The target is a bacterial tRNA-binding protein: MDQTQPPDPIAIDDFLKLDVRVGTIVEAAPIPQARRPAYRLVIDLGPALGLKKSSAQVTVRYTPETLVGRQVLCVVNLPPRQVGPVRSEVLTLGVPDGDGAVVLIAPERAVPNGGRLY

The starting binder is an antibody Fv: VH: QVQLVQSGAEVKKPGASVKVSCKASGYTFTDHSINWVRQAPGQGLEWMGWINLKTGYTDYAQKVQGRVTMTADTSTSTAYMDLRSLRSDDTAVYYCARLYLTPKQDKIDVWGQGTTVTVSS VL: DIVMTQTPLSLSVTPGQPASISCKSSQSLYFGTGPTYFYWYLQKPGQPPQLLIYEISKRYSGVPDRFSGSGSGTDFTLKISRVEAEDVGIYYCMQSSQTSDTFGQGTKVEIK

In silico complex, binder last:
Amino acid sequence: MDQTQPPDPIAIDDFLKLDVRVGTIVEAAPIPQARRPAYRLVIDLGPALGLKKSSAQVTVRYTPETLVGRQVLCVVNLPPRQVGPVRSEVLTLGVPDGDGAVVLIAPERAVPNGGRLY
Amino acid sequence: QVQLVQSGAEVKKPGASVKVSCKASGYTFTDHSINWVRQAPGQGLEWMGWINLKTGYTDYAQKVQGRVTMTADTSTSTAYMDLRSLRSDDTAVYYCARLYLTPKQDKIDVWGQGTTVTVSS
Amino acid sequence: DIVMTQTPLSLSVTPGQPASISCKSSQSLYFGTGPTYFYWYLQKPGQPPQLLIYEISKRYSGVPDRFSGSGSGTDFTLKISRVEAEDVGIYYCMQSSQTSDTFGQGTKVEIK
């Protein structure tokens, strides 16, 4: 999501409300029912959170084969959303590249799944 | 000159069916999706459903689920909406509209001229 | 389903004066890393809807710069800086999710 204007300041406690965890993608497949091209991801978020499903619009730069094994950052404390048959339980994070395609956010080096962003 | 041209007006009795066509031109038909939207006389716009033109997948608004089928013929670049078991409250203008999708743009931009369907006893 | 609520439902404007239409969604339209699929349409009498604004604030080709869109989350606004006679019609907001499209009730804009 591109910001066209800077938002108002928030407090540090607002940032701390967000629960973002590291997970490893263990399964990725197209969602043929999606109106906008998307993959269904299954993400291992560590022993406390387990496997979670996520719908992510990451079909331009990634294939299922390049996604599996990749670590990503996910927001885990949002209400689930439905995308066709997929109940998206976590929000997989990314940023747009110069063409507007989504590029995933990951730890710079491998870390344990379930680590919380701070 | 992107266009969606729809079939002509229909007058139907309750319990009948209607099939509205929407012929696309000026673009690659299967690169984008088709939505169907209706508007009862003096009322607002109501989404009915959509079709993925590459896969044939459809999804319909709950209000018309079970009575509507959306299809396409890629060889003629034509989408169809078939509404069955017509009731008087199905009287409306029916529109098709293109969901234009590229990596940089996502917009429902081109609409057909509308097809008036009148259901009366 | 996401309910879109427009205010006002009717607006009478002196030519050359600004107009503003609000649209509120029943839930946030922020669905992740993609754009927010929020639109404004104008339906002139006897015509199909025509696109004005997509992705909250992007003007469609050929739309005059007196039209601007803004908003985020649940609150969205269309502004017309100087209303002209050709701007008469019914304005609709719309959201387009992976599951459904829903429209606001419409705002009728007239010249007084």

The site centres on a target loop containing Q33, A34, R35, R36 and P37. In the starting complex, R35 forms a salt bridge with light D101 and lies against heavy W50, while R36 pairs with heavy D106 and hydrogen-bonds to light Y39 and S96. Target Q57, V60, R81, V83, D99 and V102 provide further contacts.

Binder residues are marked heavy or light and numbered sequentially along each chain; unmarked residues belong to the target. Each design modifies the template, the best design so far. All structures and effects are computed, and none is confirmed by experiment.

## Design 1

Heavy W50→D, light S96→L and light Q98→Y are predicted to impair binding severely. The variant cannot be placed reliably on the target, so its contacts are unknown. In the template, heavy W50 lies against A34 and R35, light S96 hydrogen-bonds to R36, and light Q98 bonds to the backbone of both arginines. Disturbing all three plausibly loosens the hold on this loop.

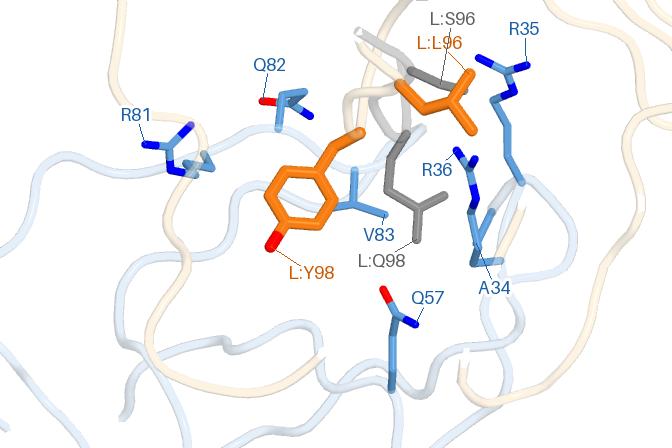
Light Q98→Y and S96→L are laid onto the earlier pose near R35, R36 and V83, with old side chains gray, new ones orange and target residues blue. In every panel, a dashed line is a polar contact in that particular model; the description keeps to bonds found in a majority of the models.

## Design 2

Heavy L101→I, light Y30→F and light T33→L give a predicted gain and form the new template. Heavy residue 101 shifts its contact from P37 to R36. Light F30 rests on L91, which the tyrosine only grazes, and light L33 reaches beyond V102 to T92, L93 and G94. Added nonpolar packing may explain the gain, though no replacement is tested alone.

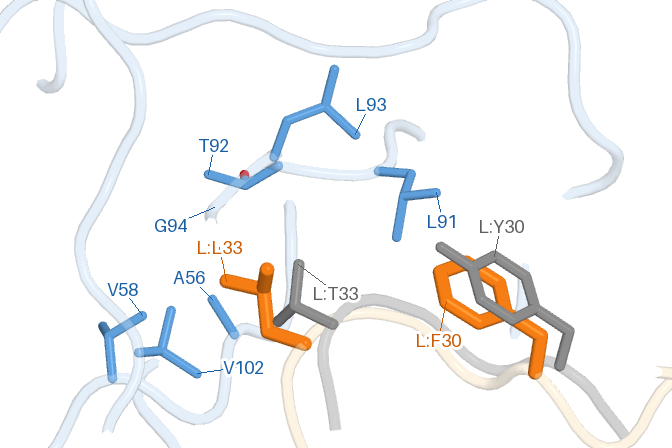
Light T33→L and Y30→F are shown with target L91 to G94 and V102.

## Design 3

With heavy S33→N, light L33→T and light P35→K, the modelled interaction gets stronger, and all three carry forward. Heavy N33 hydrogen-bonds to the R35 backbone, whereas the shorter serine has no stable contact. The restored light T33 trades the leucine's patch for Q57, and light residue 35 makes no lasting contact in either form. The new hydrogen bond is a plausible contributor.

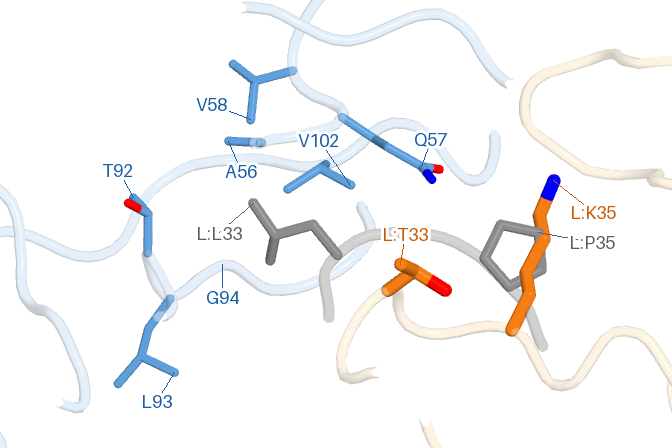
Light L33→T and P35→K are shown with target Q57, L93 and V102.

## Design 4

Predicted binding is reduced by heavy Y57→F, I101→L and P103→S, so the template stays. Heavy F57 keeps Q33 and adds P32, but heavy L101 loses P37. Heavy S103 retains V60 without the proline's contacts to G100 and A101. The thinner packing of CDR-H3 may outweigh the added contact.

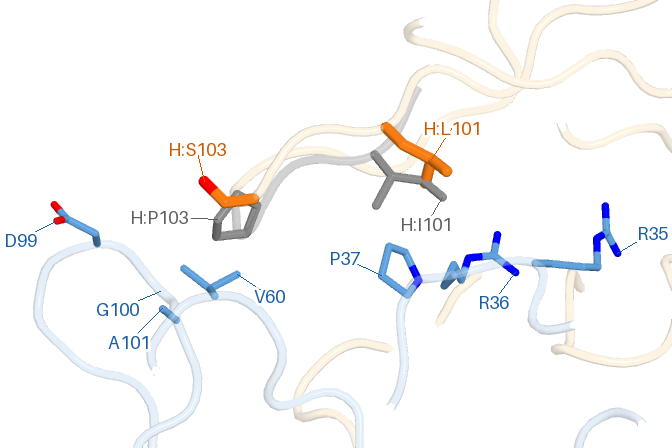
Heavy P103→S and I101→L appear with target R36, P37, V60 and A101.

## Design 5

Heavy I101→V, heavy P103→E and light T36→S bring a predicted loss and are not kept. The smaller heavy V101 touches R36 but no longer P37, and heavy E103 keeps only V60. Light residue 36 has no stable contact before or after, which again points to CDR-H3 packing.

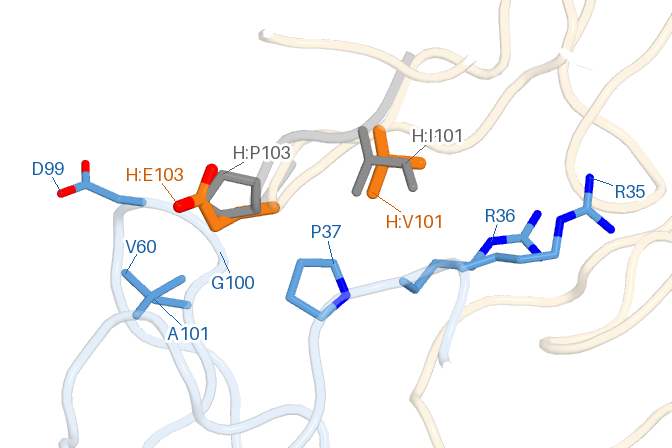
Heavy P103→E and I101→V appear with target R36, P37, V60 and G100.

## Design 6

Combining heavy T55→M, light T33→L and light Q98→Y makes the modelled interaction much weaker. Heavy M55 still touches P32 but lacks the hydroxyl that bonds to its backbone. Light Y98 keeps V83 and exchanges a hydrogen bond to the R35 backbone for one to Q57. Light L33 adds A56, L93 and V102, apparently too little to offset the lost backbone bonds.

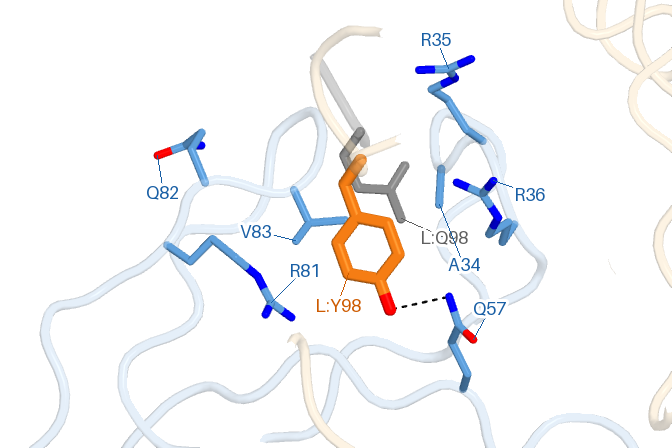
Light Q98→Y is shown with target R35, Q57 and V83.

## Design 7

Heavy P103→S, heavy K104→S and light F31→L are predicted to impair binding. Heavy S103 bonds to the D99 backbone but leaves V60 and G100, while heavy S104 only brushes D99, where the lysine packs. Light L31 makes fuller contact with R81. Elsewhere, light S97 and Q98 lose their hydrogen bonds to R35, so part of the cost may arise away from the replacements.

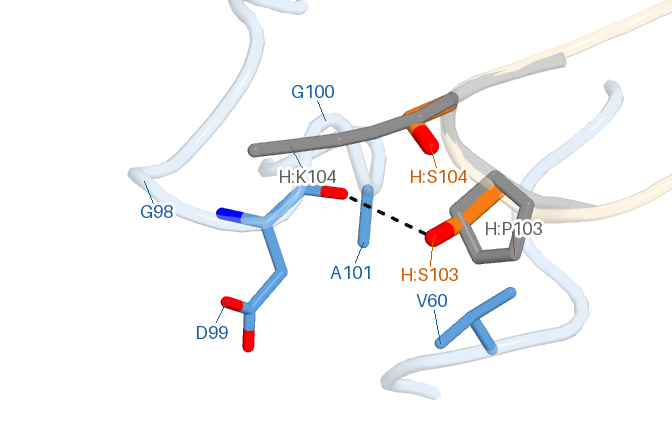
Heavy P103→S and K104→S are drawn with target V60, D99 and A101.

## Design 8

Heavy Y57→F, I101→L and D106→E produce a large predicted loss. Heavy F57 adds P32, heavy L101 loses stable contact, and light Y37 loses its bond to Q57. Heavy E106 preserves the salt bridge to R36. Design 4 shares the first two replacements and suffers less, suggesting that the longer acid disturbs its neighbours despite having the same charge.

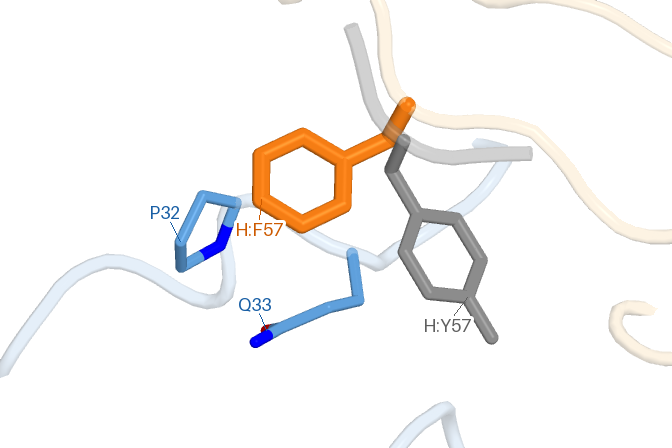
Heavy Y57→F is drawn with target P32 and Q33.

## Design 9

With heavy I101→L, heavy D106→I and light S97→N, predicted binding is sharply reduced. Heavy I106 touches R36 but cannot form the aspartate's salt bridge, probably leaving that positive charge poorly compensated. Heavy L101 keeps only P37, and the backbone bond from light residue 97 moves from R35 to R36.

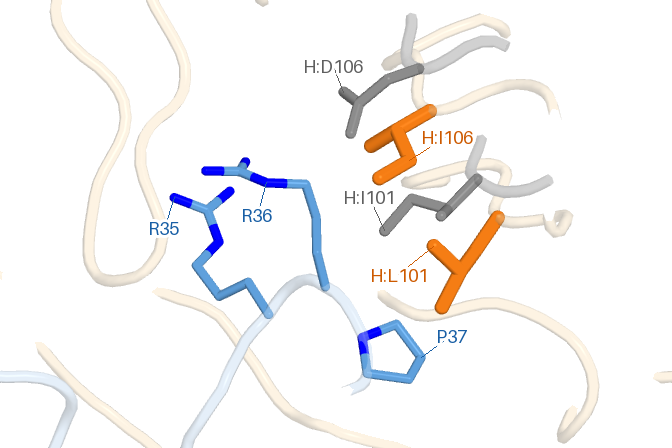
Heavy I101→L and D106→I appear with target R35, R36 and P37.

## Design 10

Heavy P103→D and light F31→L weaken the modelled interaction, and design 3 remains the template. Light L31 again engages R81, but heavy D103 gives up G100 and A101. Heavy I101 also loses R36, and light S97 its bond to R35. Proline's rigid ring may help position CDR-H3 as well as supplying contact surface.

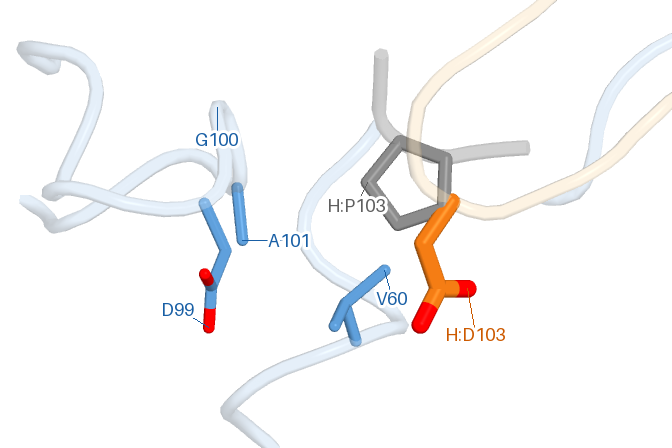
Heavy P103→D is shown with target V60, G100 and A101.

## Design 11

Heavy Y57→S, light T33→Y and light S96→W are predicted to impair binding greatly. Heavy S57 trades Q33 packing for a bond to the P32 backbone, and light Y33 leaves Q57 for V102 and the T92 backbone. Light W96 lies against R35 without the serine's hydrogen bonds to R36. Although R36 gains a backbone bond from heavy T102, it loses light Y37 and sits near the like-charged light K35. The added bulk probably disrupts this arginine's surroundings.

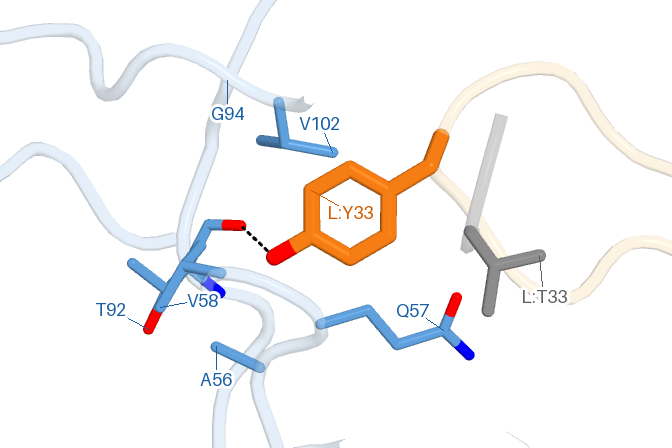
Light T33→Y is shown with target Q57, T92 and V102.

## Design 12

After light F31→T and Q98→E, predicted binding is improved, and this design becomes the template. Light T31 rests against R81, which the phenylalanine only grazes. Light E98 keeps V83 and the R35 backbone bond, adding a bond to the R36 backbone and packing against A34 and R35. Heavy K104 also gains G100. Glutamate plausibly suits this basic loop by adding negative charge while keeping glutamine's shape, but its effect is not isolated.

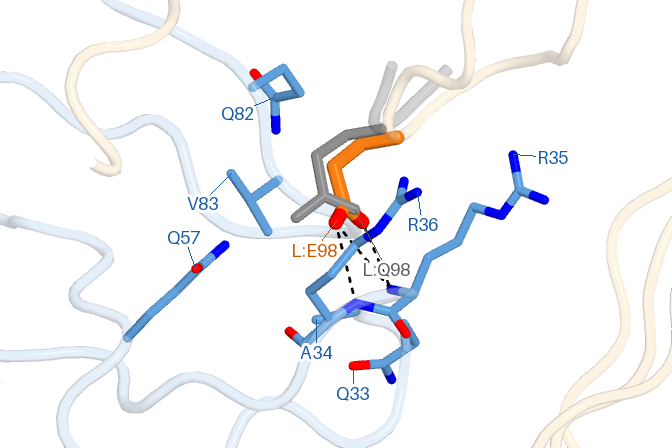
Light Q98→E is drawn with target A34, R35, R36 and V83.

## Design 13

Heavy T55→V, P103→S and K104→D result in a predicted loss. Heavy V55 adds Q33, but heavy S103 keeps only V60. Heavy D104 loses the lysine's bond to the G98 backbone and its packing against D99 and G100, perhaps partly through repulsion from D99. Contacts elsewhere show mixed gains and losses.

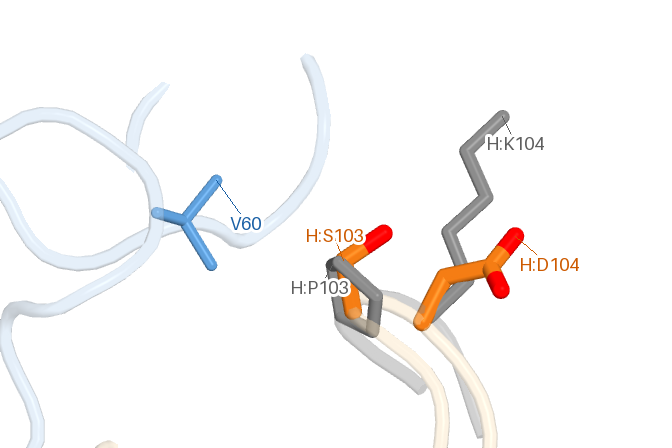
Heavy P103→S and K104→D appear with target V60, with the old binder laid onto the new pose.

## Design 14

With heavy P103→G, heavy K104→N and light S96→Q, the modelled interaction gets far weaker. Heavy G103 retains only a faint contact with V60, and heavy N104 engages G100 without G98 or D99. Light Q96 touches both arginines but keeps only part of the serine's hydrogen bonding. A looser CDR-H3 and crowding beside R36 may both contribute.

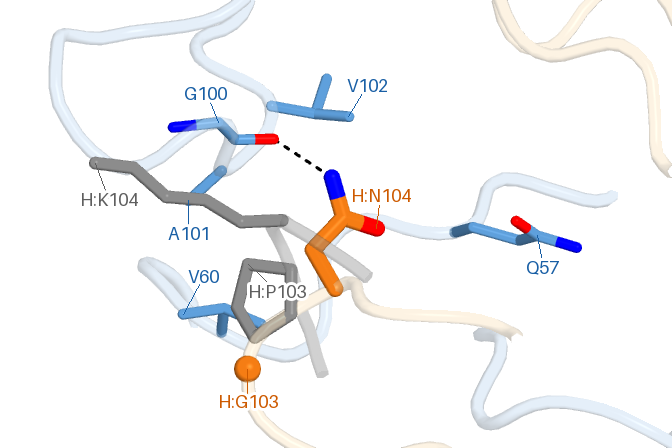
Heavy K104→N and P103→G appear with target V60 and G100, with the old binder laid onto the new pose.

## Design 15

Heavy W50→Q, Y57→D and K104→H cause a large predicted loss. Heavy Q50 scarcely reaches R35, heavy D57 loses Q33, and heavy H104 shifts to V60. R35 gains a salt bridge with heavy D59 but loses its hydrogen bonds to heavy N33 and N35. The two aromatic rings may help seat the target loop against these polar partners.

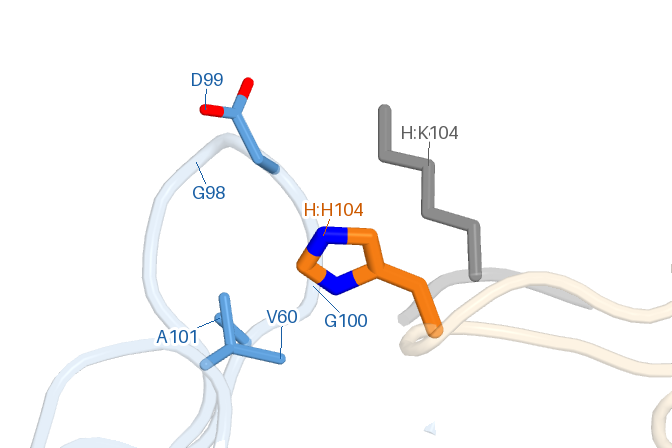
Heavy K104→H is shown with target V60, G98, D99 and G100.

## Final design and target preferences

Design 12 is the best overall, with much stronger predicted binding than the start. It carries heavy S33→N and L101→I, together with light Y30→F, F31→T, P35→K and Q98→E.

Its sequence is: VH: QVQLVQSGAEVKKPGASVKVSCKASGYTFTDHNINWVRQAPGQGLEWMGWINLKTGYTDYAQKVQGRVTMTADTSTSTAYMDLRSLRSDDTAVYYCARLYITPKQDKIDVWGQGTTVTVSS VL: DIVMTQTPLSLSVTPGQPASISCKSSQSLFTGTGKTYFYWYLQKPGQPPQLLIYEISKRYSGVPDRFSGSGSGTDFTLKISRVEAEDVGIYYCMQSSETSDTFGQGTKVEIK

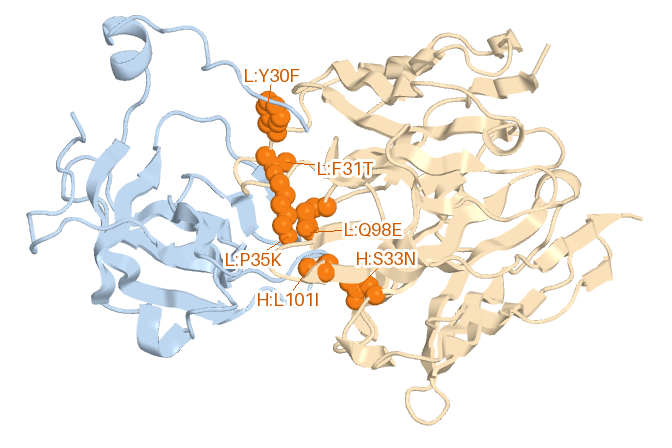
The final complex shows the target in pale blue and the binder in pale orange, with side chains that differ from the start as orange spheres.

The predictions favor a binder that surrounds R35 and R36 with closely fitting acids and hydrogen-bond partners, although the role of each position is inferred from grouped replacements. Light D101 and heavy D106 supply the salt bridges, supported by heavy N35, light Y39 and a small polar light S96. Heavy N33 and light E98 hold the loop's backbone.

Around this core, the favored side chains are aromatic at heavy 50 and 57, isoleucine at heavy 101 to span R36 and P37, proline at heavy 103 against V60, G100 and A101, and lysine at heavy 104 beside D99. Threonine is sufficient at light 31 and 33.

The predictions argue against larger residues at light 96, tyrosine at light 98, lengthening or removing the acid at heavy 106, stripping the CDR-H2 aromatics, and replacing the CDR-H3 isoleucine, proline or lysine. Extra contacts at the rim do not appear to compensate for a disturbed hold on the two arginines.